User: The target is a cyanobacterial protein with a polymerase nucleotidyl transferase domain. Where on it does this antibody Fv sit?

Target: MGTPQPEALRREPPAKTLGAGLEAPEIAAALARLRLDPDVQEIRLFGSRARGEARPGSDLDLLLILKGSLTPERERQLRARTRALLLPLLPVDLDLLISDAATTSHWAGSRWHVLGHIHREGVRLDGA

Starting Fv: VH: QVQLVQSGAEVKKPGSSVKVSCKASGGTFKKHRVSWVRQAPGQGLEWMGGIIPKPDLLNYAQKFQGRVTITADESSAYMELSSLRSEDTAVYYCATGSIRNLTPQLDYWGQGTLVTVSS VL: DIQMTQSPSTLSASVGDRVTITCRASQNIDDDIAWYQQKPGKAPNLLIYKANTLYTGVPSRFSGSGSGTEFTLTISSLQPDDLATYYCQQPLYDYTFGQGTKVEVK

Backbone model:
């Protein structure tokens, strides 16, 4: 009976930009393509861009939630193709976390775990 | 690979404070959780608290709440323990792991810093 | 807080013996358990995480098992180099360690 139940994840209206420095339509198109990846269930933005505090040089912080179970091989493969898709387009660093639904739910109530932090403050990206 | 190098041993008087540093050699603490764990002579391991510098999370063990302050920058982490007592004599370890690994175990440990509290 | 209780506190065995150390969590932690080895005078090393995943470079004689509240670290054939204290650890809320199991080699 320890951990309080997590608050419901906040939804945003369809995103028009990722904030300062990431307004190029090619970046939005790449994220829309990533959202359609057959292994991707959900994309969440976190960090300063999710808080509305981003500077033009701020990192792009993304959580990708896999359909099905996370394995080291699936993590490596999704990471590699996500980086191949996004890095040529990004003028900032990409911080990428990869999880699955069960793992994300498991940690959602944690005050210490990064997934709990993202559950409280992250923004679901709906694509284009 | 992150190598962790801690500051040297210290001898302190009761009632004073100590600040132990932990430096990431050949890497950064960005995207890492950093924990502080102590071990009194002949005793087990005791977690004191930790920090994830980005996305800026901080947690203290309840036992140390109010006495411990943990801070970090990209390559260094610090733990300050105040109002020292003889029972605080221990080896203090920093330990870290990448937040990319969703199970938050402690992959890398510093060499330890002996803090002796005596009058 | 989740309490981690190890048994035995001290264990003495011969080279080649199968050694079993158990850890009980005071509540369900699924498979979120790690095991550490600490040799005398040294910092701890990670052996096993996620209950049964060997950390890189750890000899295959080490294995872990269990889920929920009951967990086991096994050394299939004890070697002299395995003289150490072993700690289980849960990271679900605040990190808590078991009290340790000192393994002595006869």

Reply: The site includes an aromatic patch (His106, Trp107, Trp112, His113) and an acidic one (Asp59, Asp61, Asp95). All complexes here are models, so every binding outcome is predicted, not measured. Antibody residues are marked heavy or light, unmarked residues are the target's, and each chain is numbered sequentially.

User: The first round is light Asn52→Ser, at a CDR-L2 position with no lasting target contact. What happens?

Reply: Computed binding holds level. Serine makes no lasting contact either, probably lying too far away. The starting Fv remains the parent sequence, the best so far, on which each swap is made.

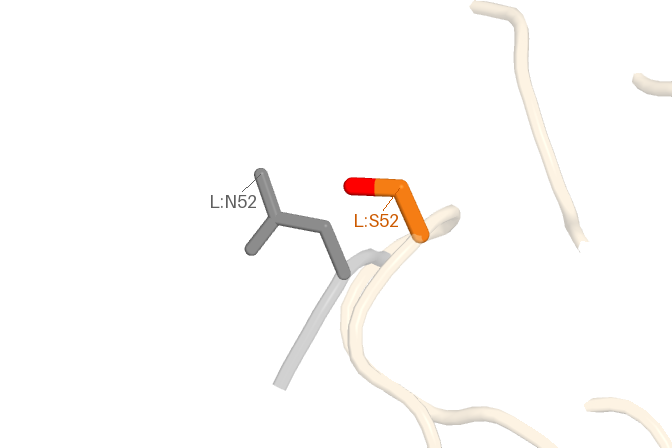
Light Asn52→Ser, old side chain gray and new orange; target residues, otherwise blue, are too distant to appear. These views use one predicted model apiece and draw its polar contacts as dashes; the text counts only contacts that most of the models share.

User: Heavy Pro104, in CDR-H3, rests against Trp107 and His113. What does heavy Pro104→Asn do?

Reply: Computed binding goes up, and the swap is kept. Asparagine retains both partners, while heavy Arg33 and heavy Trp47 now reach Trp112, and the heavy Leu102 backbone hydrogen-bonds to Trp107. Removing proline's rigid ring may let the loop settle better.

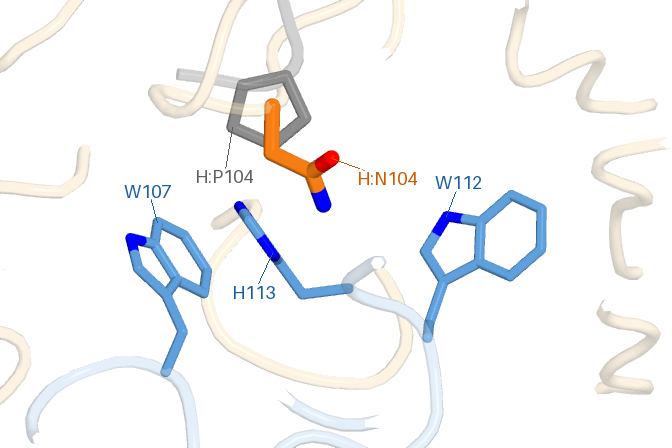
Heavy Pro104→Asn beside Trp107, Trp112 and His113.

User: And heavy Arg33→Lys with heavy Leu57→Thr? Both old residues, in CDR-H1 and CDR-H2 respectively, touch Trp112, and the leucine also meets His117.

Reply: Computed binding goes down sharply, so both are dropped. Lysine only grazes Trp112 and His113, and threonine keeps just His117. Heavy Asn104 gains a hydrogen bond to the Trp112 backbone, but heavy Arg100 loses its salt bridge with Glu75. Uncovering the Trp112 ring is a plausible cause, though neither swap can be singled out.

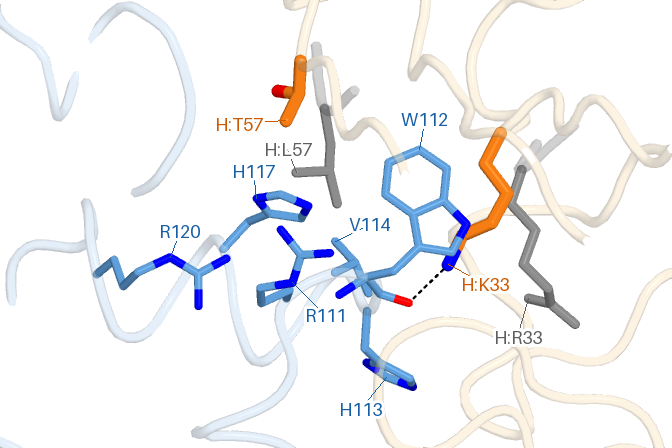
Heavy Arg33→Lys and heavy Leu57→Thr around Trp112, His113 and His117.

User: Heavy Leu102, in CDR-H3, nestles among Ser99, Thr103, His113 and Leu115, its backbone hydrogen-bonded to Trp107 and His113. How does heavy Leu102→Ser fare?

Reply: It sends computed binding far down, and leucine stays. Serine preserves only the backbone bond to Trp107, and the salt bridges from heavy Lys30 to Asp59 and heavy Arg100 to Glu75 disappear. A small polar side chain probably leaves this pocket unfilled.

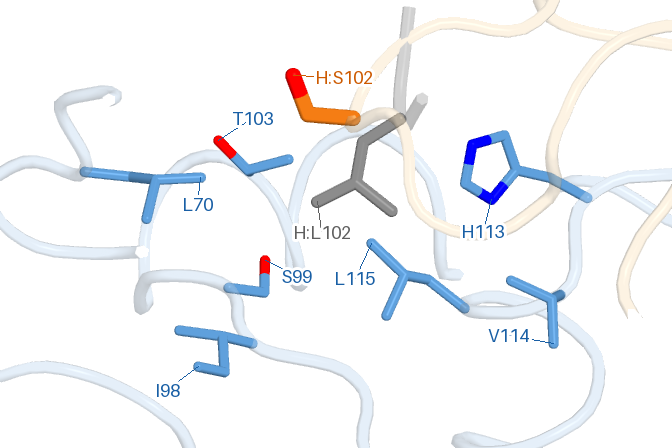
Heavy Leu102→Ser among Ser99, Thr103, His113 and Leu115.

User: What about light Asp30→Ala with light Leu92→Met? The CDR-L1 aspartate touches and hydrogen-bonds to His106; the CDR-L3 leucine contacts His106 and Trp107, with a backbone bond to Ser110.

Reply: Computed binding is about the same, and the parent sequence stands. Alanine merely brushes His106, while methionine reproduces leucine's contacts. The aspartate's hydrogen bond seems dispensable, at least in this pairing.

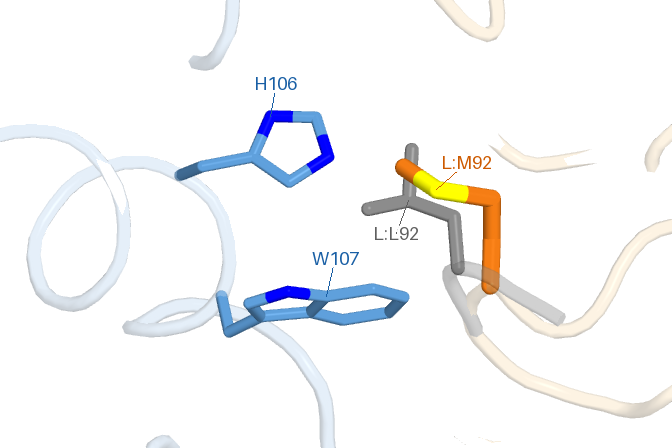
Light Leu92→Met beside His106 and Trp107.

User: Light Pro91, in CDR-L3, only skims Trp107. What comes of light Pro91→Tyr?

Reply: Computed binding goes up, and tyrosine joins the parent sequence. It lies against Trp107, and its large aromatic ring likely supplies contact that proline could not. Heavy Asn104 trades its Trp107 contact for a hydrogen bond to the Trp112 backbone, and light Leu92 loses its bond to Ser110.

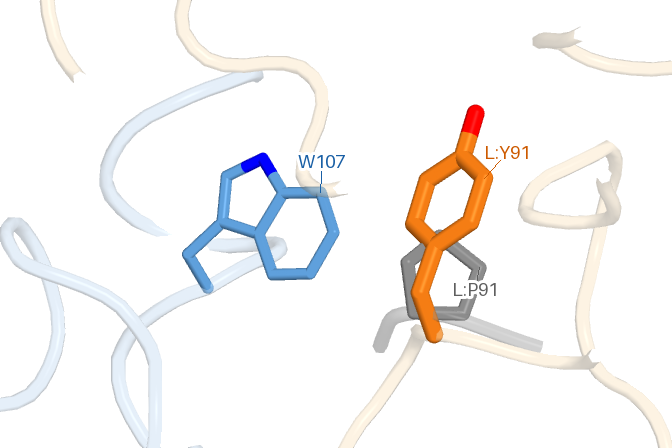
Light Pro91→Tyr next to Trp107.

User: Heavy Asn59, in CDR-H2, touches Trp112 and hydrogen-bonds to the Arg111 backbone. What about heavy Asn59→Tyr?

Reply: There is no real change in computed binding, so asparagine remains. Tyrosine leans on Arg111 and Trp112 without that hydrogen bond, and CDR-L3 gains backbone bonds to Ser110 and Trp112. The gains and the loss may cancel.

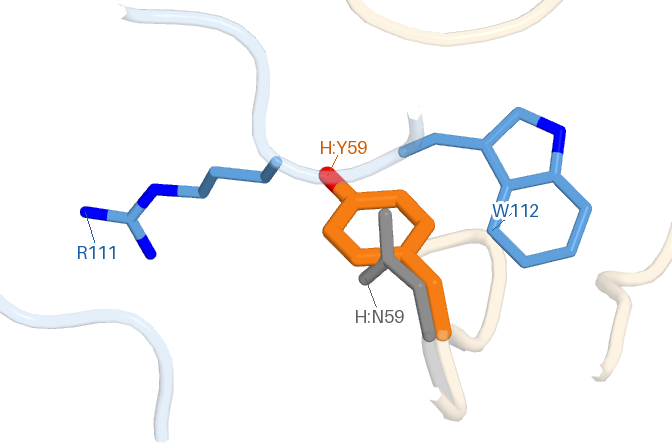
Heavy Asn59→Tyr with Arg111 and Trp112.

User: And light Leu92→Met alone, now that the leucine rests only on His106?

Reply: Computed binding stays flat, and the swap is left out. Methionine makes glancing contact with His106, Trp107 and Ser110, suggesting that close packing here adds little.

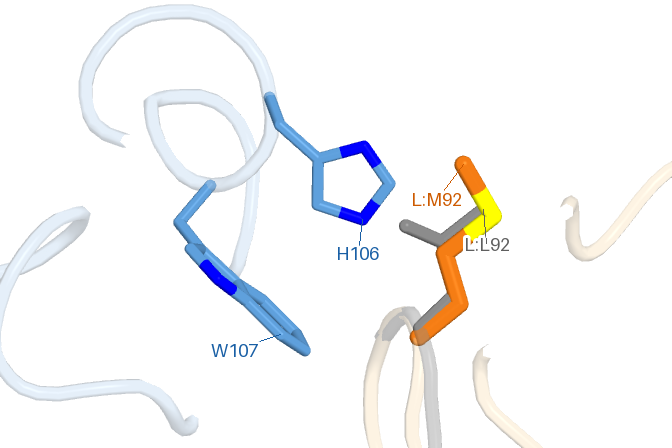
Light Leu92→Met near His106 and Trp107.

User: Heavy Asn104 now touches His113 and bonds to the Trp112 backbone. What does a round with heavy Asn104→Ile show?

Reply: Computed binding goes down, so asparagine is retained. Isoleucine contacts Trp107 and His113 but lacks the hydrogen bond. Heavy Ile52 and heavy Ile99 also come away from Val114, and heavy Pro55 from Phe46. The lost bond may matter, or isoleucine's branching near the backbone may shift the loop.

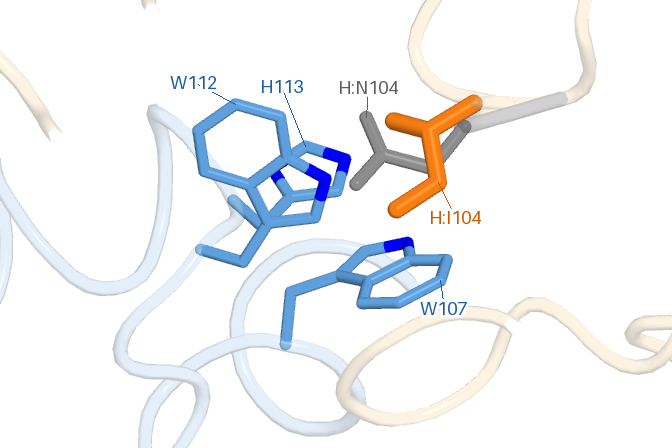
Heavy Asn104→Ile amid Trp107, Trp112 and His113.

User: Heavy Ile52, in CDR-H2, sits against Trp112 and Val114. How about heavy Ile52→Val?

Reply: Computed binding hardly moves, leaving the parent sequence as it is. The shorter valine gives up Val114 but keeps Trp112, apparently the more important partner.

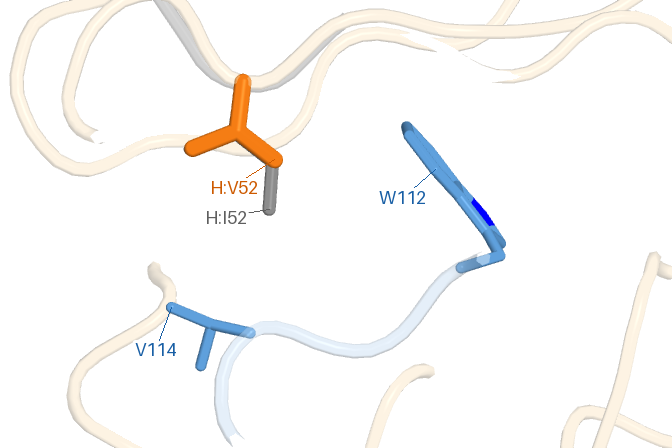
Heavy Ile52→Val beside Trp112 and Val114.

User: What of heavy Gly50→Thr with light Leu92→Val? The CDR-H2 glycine grazes Trp112, and the leucine contacts His106.

Reply: Together they take computed binding a long way down, and neither is kept. Threonine finds no stable contact, and valine only brushes Trp107 and Trp112. Heavy Arg33 and heavy Ile52 both lose Trp112. Adding a side chain at the glycine might crowd those neighbours, but the valine could also be responsible.

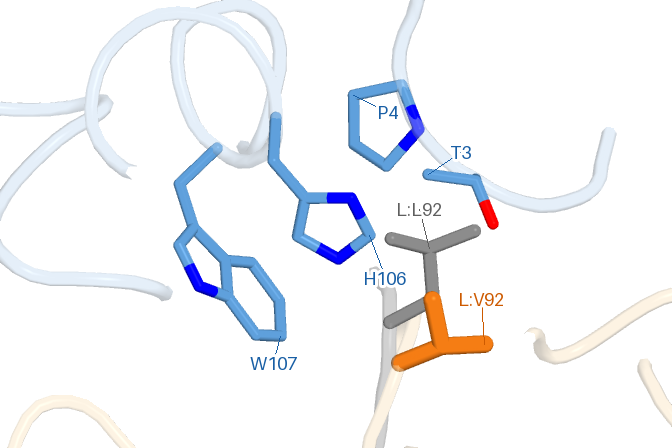
Light Leu92→Val with Thr3, Pro4, His106 and Trp107.

User: Heavy Pro55, in CDR-H2, meets Phe46, Val114 and His117, while light Asp94, in CDR-L3, skims Trp112. What follows from heavy Pro55→Val with light Asp94→Pro?

Reply: Computed binding goes up, and both carry forward. Valine keeps Phe46 and His117, and the new proline presses against Trp112. Heavy Lys54 now lies against Phe46 and Asp61, though heavy Leu57 leaves His117. Better nonpolar cover for Trp112 or a repositioned CDR-H2 could explain the gain; this round cannot separate them.

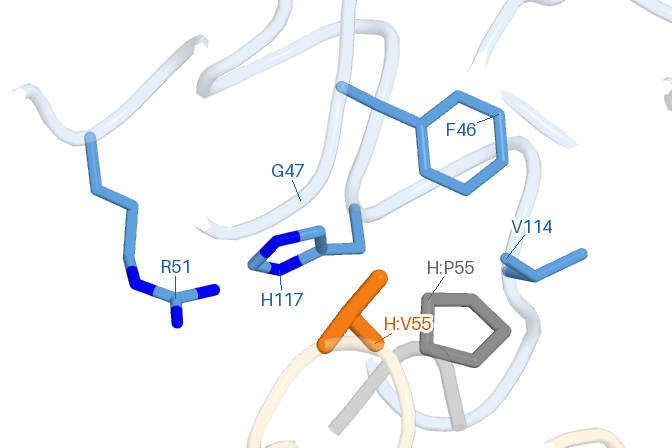
Heavy Pro55→Val near Phe46, Val114 and His117.

User: And heavy Ile51→Val with heavy Asn104→Met? The CDR-H2 isoleucine scarcely reaches Trp112; the asparagine bonds to the Trp112 backbone and touches Trp107 and His113.

Reply: Computed binding is essentially unchanged, so neither is adopted. Valine remains peripheral, while methionine contacts Trp107, Trp112 and His113. Its flexible, unbranched chain may make up for the missing hydrogen bond in a way isoleucine at that position cannot.

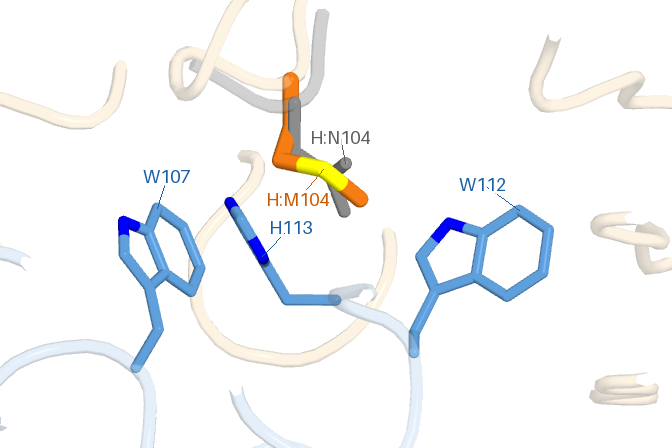
Heavy Asn104→Met among Trp107, Trp112 and His113.

User: Heavy Val34, in CDR-H1, brushes Trp112, and light Asp30 rests on His106. What do heavy Val34→Ile and light Asp30→Glu do?

Reply: They leave computed binding about level, and the parent sequence stands. Isoleucine still only brushes Trp112. Glutamate adds a hydrogen bond to His106, which again appears to count for little.

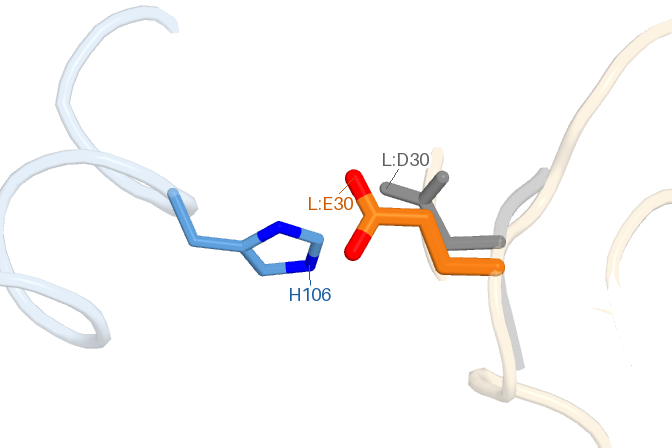
Light Asp30→Glu next to His106.

User: Which design is best overall?

Reply: The one combining heavy Pro55→Val, heavy Pro104→Asn, light Pro91→Tyr and light Asp94→Pro. Its computed binding is far above the starting Fv's, and its interface is predicted with confidence.

Final Fv: VH: QVQLVQSGAEVKKPGSSVKVSCKASGGTFKKHRVSWVRQAPGQGLEWMGGIIPKVDLLNYAQKFQGRVTITADESSAYMELSSLRSEDTAVYYCATGSIRNLTNQLDYWGQGTLVTVSS VL: DIQMTQSPSTLSASVGDRVTITCRASQNIDDDIAWYQQKPGKAPNLLIYKANTLYTGVPSRFSGSGSGTEFTLTISSLQPDDLATYYCQQYLYPYTFGQGTKVEVK

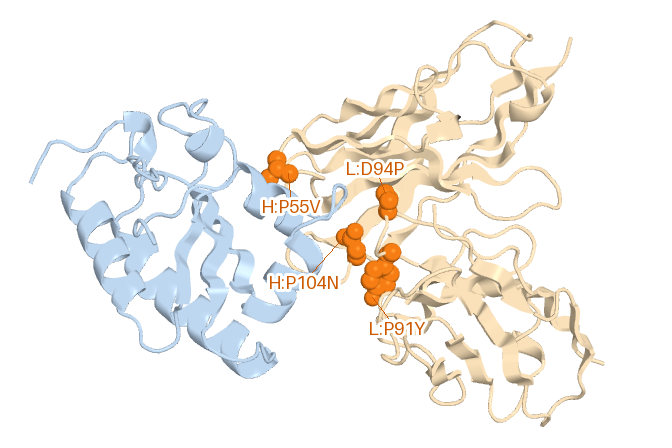
The final complex, target pale blue and binder pale orange, with changed side chains as orange spheres.

User: What does this target want from a binder?

Reply: The predictions favor enclosing its tryptophans. Trp112 is surrounded by heavy Arg33, heavy Trp47, heavy Ile52, heavy Leu57, heavy Asn59, light Pro94 and light Tyr95, while Trp107 suits an aromatic ring at light 91. They also favor a bulky nonpolar residue at heavy 102 and asparagine at heavy 104, where methionine seems tolerated. Lysines at heavy 30, 31 and 54 pair with the acidic patch, although no swap tests them.

Light 30 and light 52 look permissive. The models disfavor serine at heavy 102, proline or isoleucine at heavy 104, and combinations that pull side chains away from Trp112.